# Mutations at a nanobody interface with Protein ApaG

The target is Protein ApaG: MYRAVTRQIEVLVEPEFLPERSSPEKQQFFWAYSITIVNGGPDSVQLKTRHWVITDGFGQQQEVRGEGVVGEQPVIGPGERYEYTSGVPLTTSSGFMTGSYQMVTEDGEAFDLAIPLFSLDSPDIRRTLN

The starting nanobody, numbered sequentially like the target, is: QVQLQESGGGLVQAGGSLRLSCAASGRTFSINSMGWFRQAPGKEREFVATIFWFSGKTYYTDSVKGRFTISRDNAKNTVYLQMNSLKPDDTAVYYCAAAKDDSSGVARPETYDYWGQGTQVTVSS

Nothing here has been measured; every structure and every effect on binding is a computed prediction.

## CDR1 and CDR2 at the target's strands

The first mutation, F54L in CDR2, is computed to be favorable. The original phenylalanine spreads across the target's L18, R21, F30 and T85 to G87. Leucine gives up L18, R21 and G87, keeps F30, T85 and S86, and adds A32. Its contacts now lie wholly on the strands, which suggests that a smaller, branched hydrophobic side chain fits this surface better. The mutant becomes the parent, the best design so far and the basis for the next mutant.

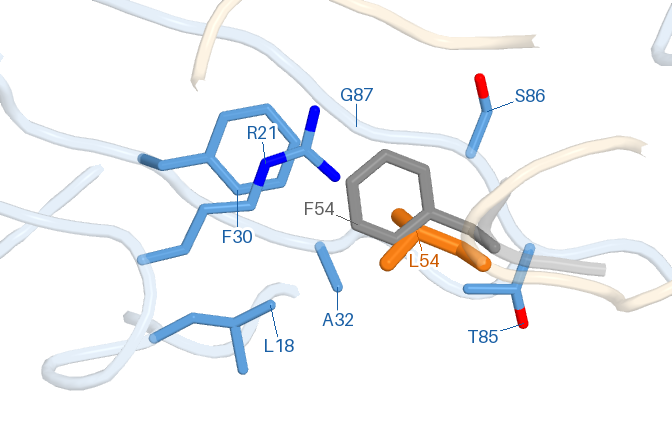
F54L, with the old side chain in gray, the new one in orange, and target residues including L18, R21, F30, A32 and S86 in blue. Each close-up shows one of several predicted models, with close polar atoms joined by dashes; only those that persist from model to model count as bonds in the text.

S30I, in CDR1, is predicted to strengthen binding greatly. Serine only grazes the target's R21 and P89, whereas isoleucine rests against P89. A proline ring offers a nonpolar surface, and covering it with a hydrophobic side chain is a likely source of the gain. I30 is carried forward.

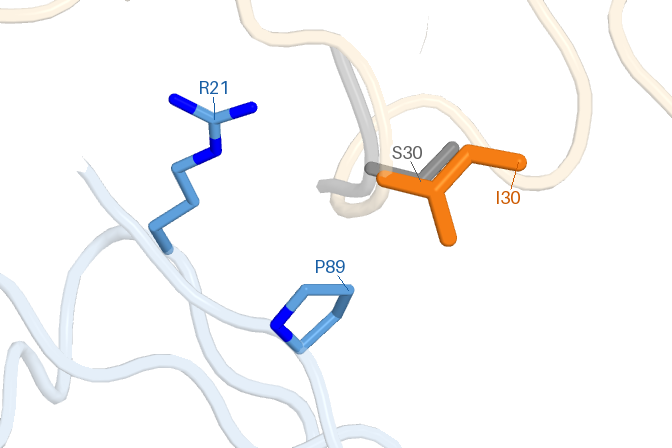
S30I beside the target's R21 and P89.

## CDR3 and the neighboring loops

With D102M in CDR3, predicted binding is sharply reduced. The aspartate forms a salt bridge with the target's R50, hydrogen-bonds to S86, and pairs its backbone with V70 and G71. Methionine keeps the backbone bond to V70 and lies against V70 and S86, but the other polar links disappear. Nonpolar contact apparently cannot replace a carboxylate next to this arginine, and the parent keeps D102.

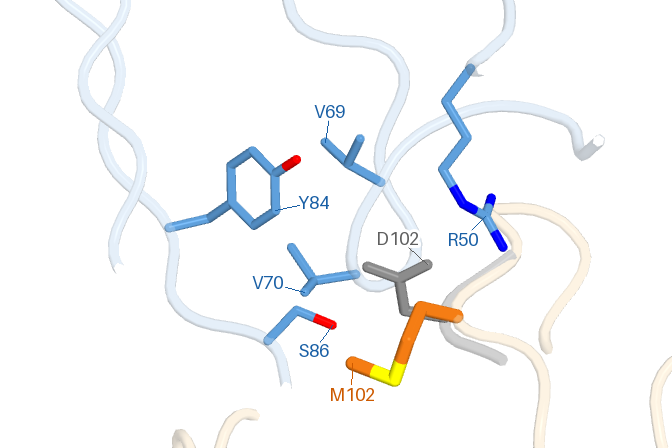
D102M with the target's R50, V70 and S86.

The double mutant N32L/G105K is superior to the parent by the score. In CDR1, an asparagine that only skims the target becomes a leucine seated on the target's F30 and G87. In CDR3, a glycine with no stable contact becomes a lysine that lies along the target's E67 and forms a salt bridge with it. Both changes are chemically complementary, and their contributions cannot be separated here. Both enter the parent.

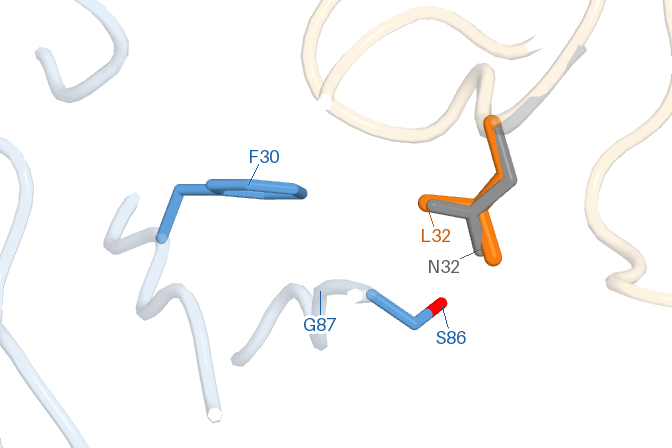
N32L with the target's F30, S86 and G87.

F52L, in CDR2, leaves predicted binding essentially unchanged. Phenylalanine covers the target's loop residues V70 and G71, while leucine reaches only V70, and the binder's S104 picks up a contact with the target's Q73. An aromatic ring therefore seems dispensable for packing at this position. With no advantage, the mutation is not kept.

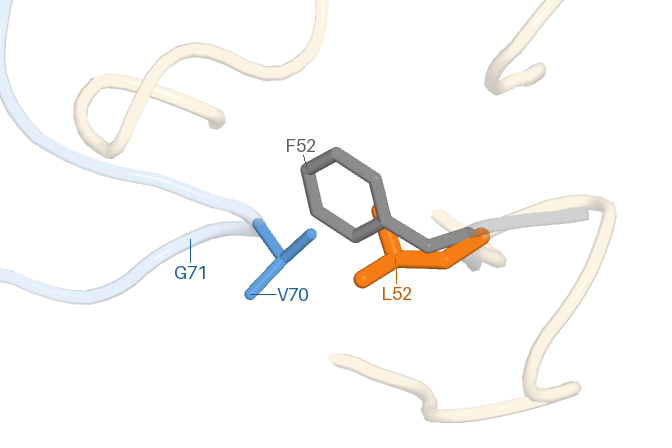
F52L against the target's V70 and G71.

## CDR1 and the 67–73 segment of the target

F29E, in CDR1, is computed to be highly unfavorable. In the parent, the binder's F29 lies against the target's Q28 and P89, and its backbone hydrogen-bonds to R21. The mutant cannot be placed reliably on the target, so its contacts are unknown. A plausible explanation is that a charged carboxylate is poorly tolerated where a ring had covered proline. The phenylalanine stays.

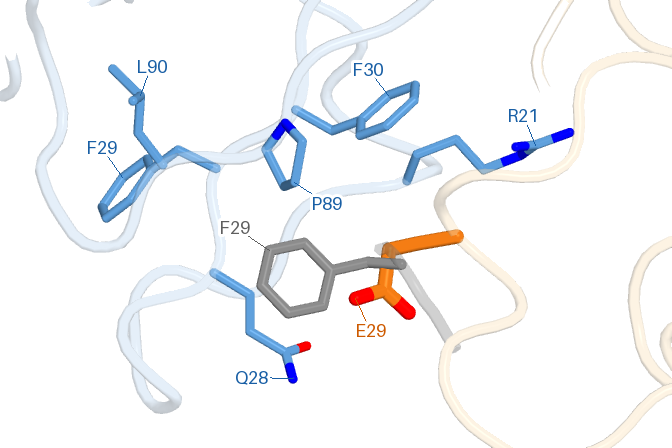
F29E in the binder, with the target's R21, Q28, F29 and P89.

Predicted binding is improved in the triple mutant F52W/W53L/S104A. Tryptophan at 52 still packs against the target's V70 and, though it loses G71, adds a hydrogen bond to the V70 backbone, which a phenylalanine side chain cannot donate. Leucine at 53 largely releases the target's R21, on which the old tryptophan rested. In CDR3, alanine at 104 loses the serine hydroxyl's bond to the target's E67 but keeps the backbone pairing, and it adds G68 to its contacts with G71 and E72.

Nearby, the binder's D102 shifts its packing from the target's V70 to R50 and S86. No single mutation can be credited with the gain, and all three are carried forward.

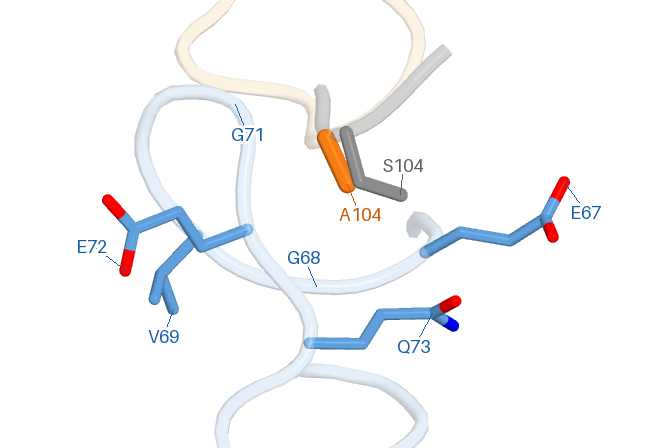
S104A with the target's E67, G68, G71 and E72.

Shortening a CDR1 side chain with L32V is predicted to weaken binding severely. Leucine reaches the target's F30 and G87, but valine loses F30 and only brushes G87. New contacts from the binder's CDR3 to the target's V70 and Q73 do not compensate. Since both side chains are hydrophobic, reach and shape are the likely difference. L32 is retained.

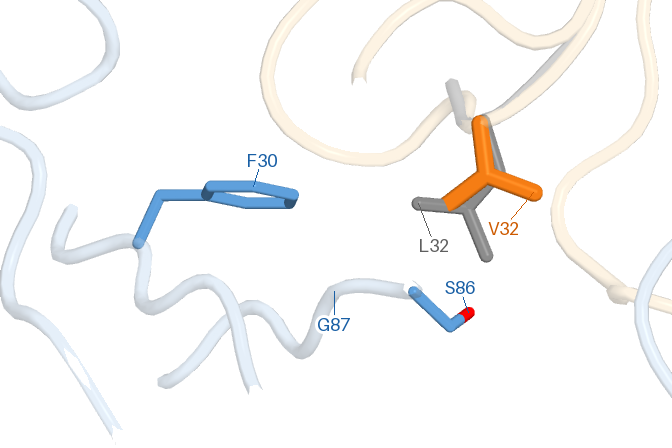
L32V with the target's F30, S86 and G87.

## Across the three binding loops

L54Q/Y59F/D102S is far inferior to the parent by the score. The pose shifts, and glutamine at 54 leaves the target's F30, T85 and S86 for L18 and R21, hydrogen-bonding to the latter. In CDR2, Y59 had hydrogen-bonded to the target's E72 and V70 backbone; phenylalanine lacks the hydroxyl and makes no lasting contact. Serine at 102 loses the aspartate's links to the target's R50, V70 and S86, and pairs with the T85 backbone instead. Any of these losses could contribute, and the mutant is dropped.

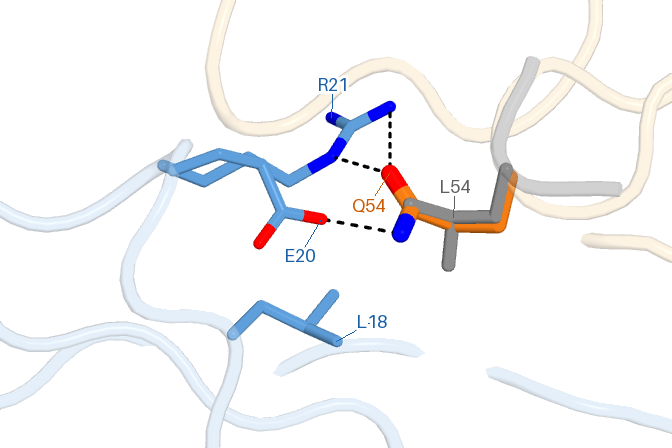
L54Q near the target's L18, E20 and R21, with the parent laid onto the new pose.

The CDR3 pair D102E/A104V greatly reduces predicted binding. Glutamate preserves the salt bridge to the target's R50 and the hydrogen bonds to V70 and S86. Valine keeps the backbone pairing with the target's E67 and trades G68 for packing on E67 and Q73. However, the binder's S103 loses its backbone bond to the target's G71, and the binder's Y59 no longer packs there. The extra bulk may displace CDR3 from the target loop, though the contacts explain the size of the drop only in part. Neither mutation is kept.

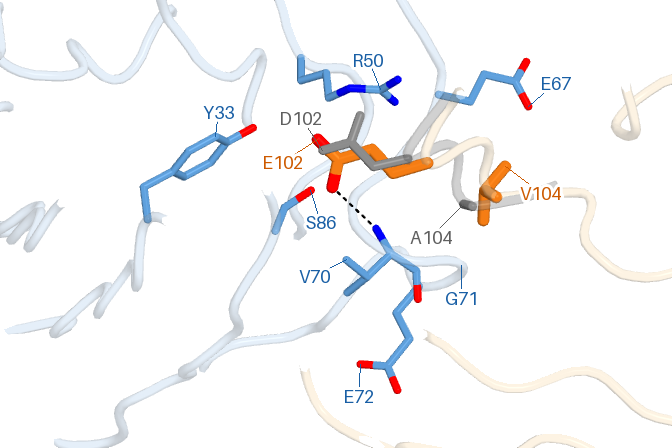
D102E/A104V with the target's R50, E67, V70, G71 and S86.

F29I/I31E/K57R is computed to be strongly unfavorable. In CDR1, positions 29 and 31 keep their backbone bonds to the target's R21, but isoleucine at 29 loses the ring's packing on the target's Q28, F29 and P89. Arginine at 57 in CDR2 preserves the salt bridge with the target's E72 and adds hydrogen bonds to Y82 and the E83 backbone. The binder's R108 also loses its salt bridge to the target's E67. The lost packing may outweigh the polar gains, but the three mutations are confounded. The parent stands.

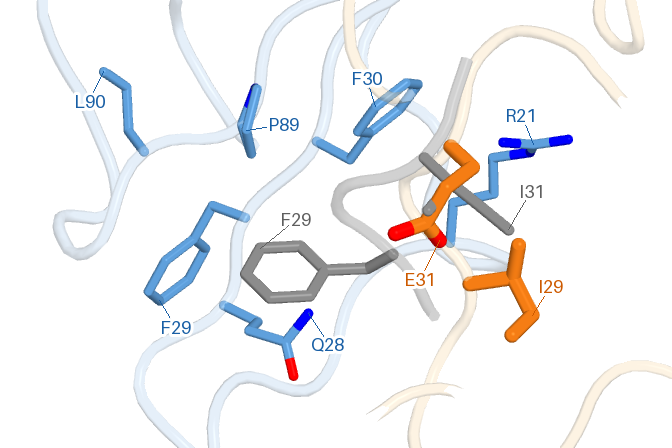
F29I and I31E in the binder, with the target's R21, Q28, F29 and P89.

S103G, in CDR3, has no appreciable effect on predicted binding. Serine bonds to the target's G71 through its backbone, and glycine does the same, so the side chain appears to matter little. The binder's D102 gains a hydrogen bond to the target's Y33 and packs less on R50, while the binder's R108 loses its salt bridge to the target's E67. That bridge thus seems expendable. The parent keeps serine.

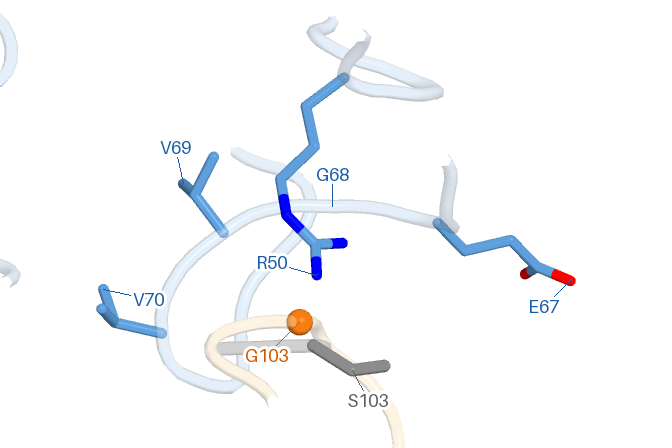
S103G near the target's R50, E67 and V70.

## Around the target's R21, F30 and P89

A large loss of predicted binding follows L54N. Asparagine still touches the target's F30 and gains a hydrogen bond to R21, but it gives up T85 and S86. As with glutamine, a polar amide at this position turns toward the arginine. The new bond seems a poor exchange for leucine's nonpolar fit on the strands, and L54 remains.

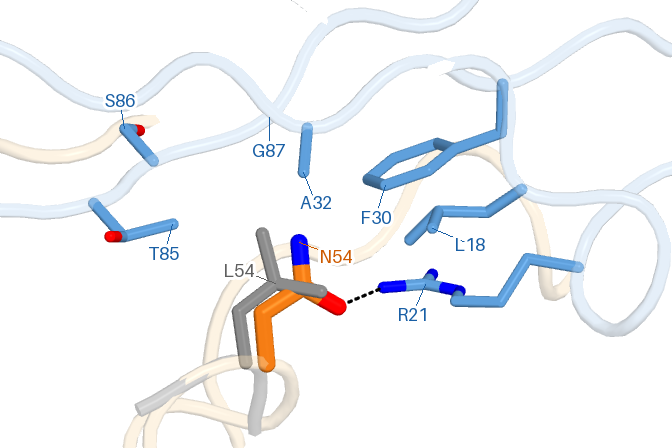
L54N with the target's R21, F30, T85 and S86.

F29Y is about equal to the parent by the score. Tyrosine maintains the backbone bond to the target's R21 and the packing on Q28 and P89, losing only the contact with the target's F29. The site appears to accept either aromatic ring, with no evident use for the hydroxyl. The mutation is not adopted.

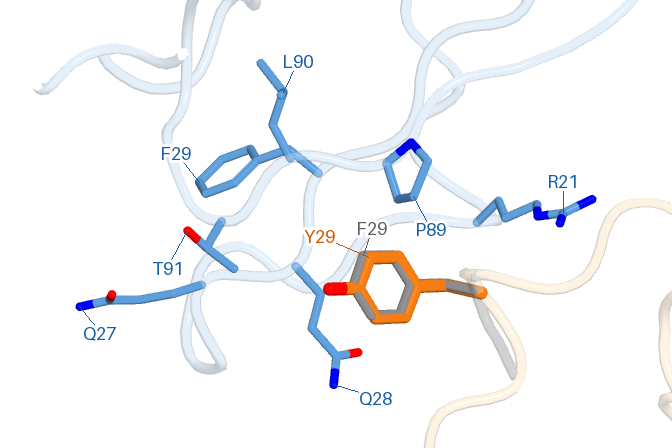
F29Y in the binder, with the target's R21, Q28 and P89.

F29I/L53Y is predicted to weaken binding. This time isoleucine at 29 keeps the phenylalanine's contacts and adds the target's F30, while tyrosine at 53 packs against the target's R21 and hydrogen-bonds to it. Elsewhere, the binder's I30 comes away from the target's P89, and the binder's Y59 stops packing on the target's E72. These indirect losses may account for the result, which cannot be assigned to either mutation alone. Both are discarded.

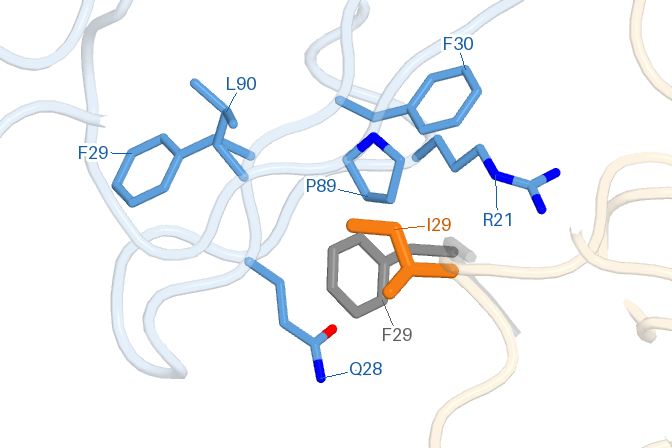
F29I in the binder, with the target's R21, Q28, F29, F30 and P89.

L54F, which restores the starting residue, is computed to be very unfavorable. In this background, phenylalanine touches only the target's L18, abandoning leucine's contacts with F30, T85 and S86. The result agrees in direction with the first mutant and suggests that hydrophobicity is insufficient without the right size and shape. The parent keeps leucine.

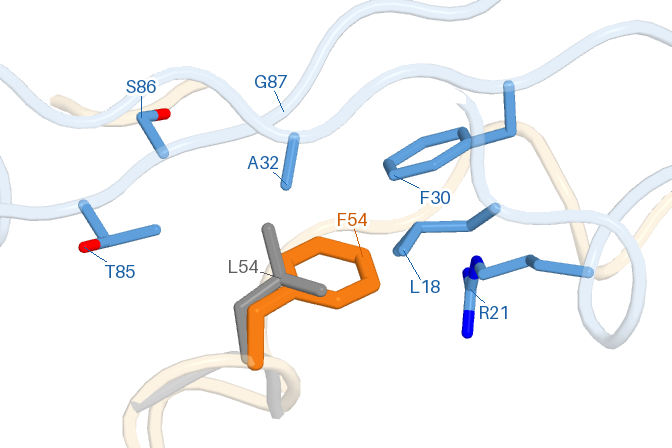
L54F with the target's L18, F30, T85 and S86.

For I31K/D102L, predicted binding is drastically reduced. The model finds no dependable placement for this mutant, so new contacts cannot be assigned. Leucine at 102 removes the carboxylate that paired with the target's R50, much as methionine did. Lysine at 31 adds a positive charge where the binder's backbone bonds to the target's R21, and repulsion may contribute. The mutant is set aside.

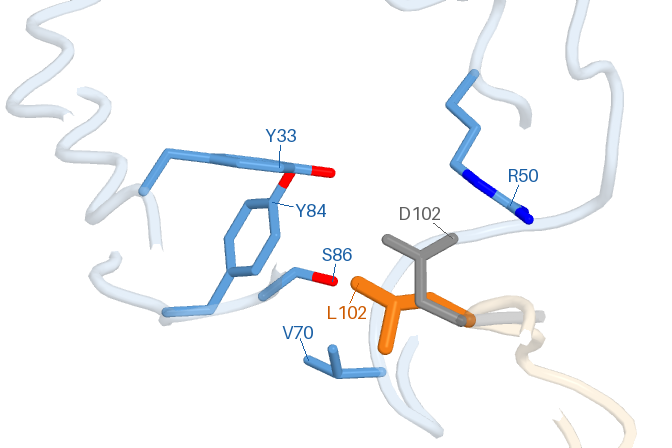
D102L with the target's Y33, R50, V70 and S86, with the mutant laid onto the parent's pose.

## The complex as a whole

The best design is the parent established by F52W/W53L/S104A, which carries S30I/N32L/F52W/W53L/F54L/S104A/G105K relative to the start. It is far superior to the starting nanobody by the score, and its interface is modelled with confidence.

Its sequence is: QVQLQESGGGLVQAGGSLRLSCAASGRTFIILSMGWFRQAPGKEREFVATIWLLSGKTYYTDSVKGRFTISRDNAKNTVYLQMNSLKPDDTAVYYCAAAKDDSAKVARPETYDYWGQGTQVTVSS

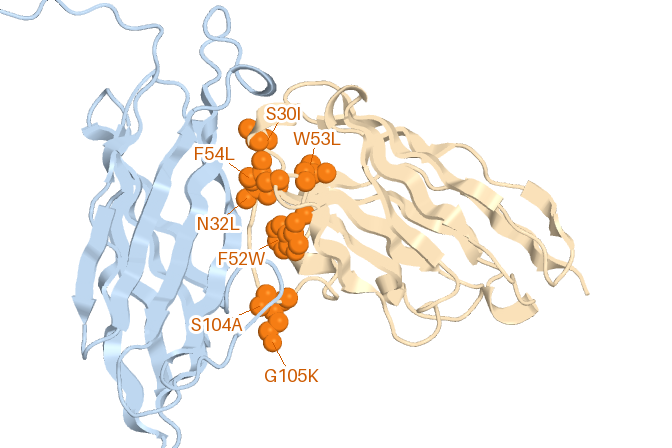
The final complex, with the target in pale blue, the binder in pale orange, and side chains that differ from the start as orange spheres.

On the target's strand surface around F30, T85 to G87 and P89, the predictions favor closely fitted hydrophobic side chains. These are phenylalanine or tyrosine at binder position 29, isoleucine at 30, and leucine at both 32 and 54. They disfavor glutamate at 29, the shorter valine at 32, and phenylalanine or asparagine at 54. Added hydrogen bonds to the target's R21 appear only in mutants with lower predicted binding.

At the target's R50 and its 67–73 segment, the predictions favor complementary charges and backbone pairing. Aspartate at binder position 102 is preferred, since every mutant that replaces it fares much worse, although only methionine is tested alone. The best design also places the binder's D101 at the target's R50, K105 and R108 at E67, and K57 at E72, with W52 and Y59 hydrogen-bonding to the V70 backbone. Small residues at binder positions 103 and 104 accompany close backbone pairing with the target's G71 and E67. The predictions argue against removing the negative charge at 102 and against enlarging 102 and 104 together.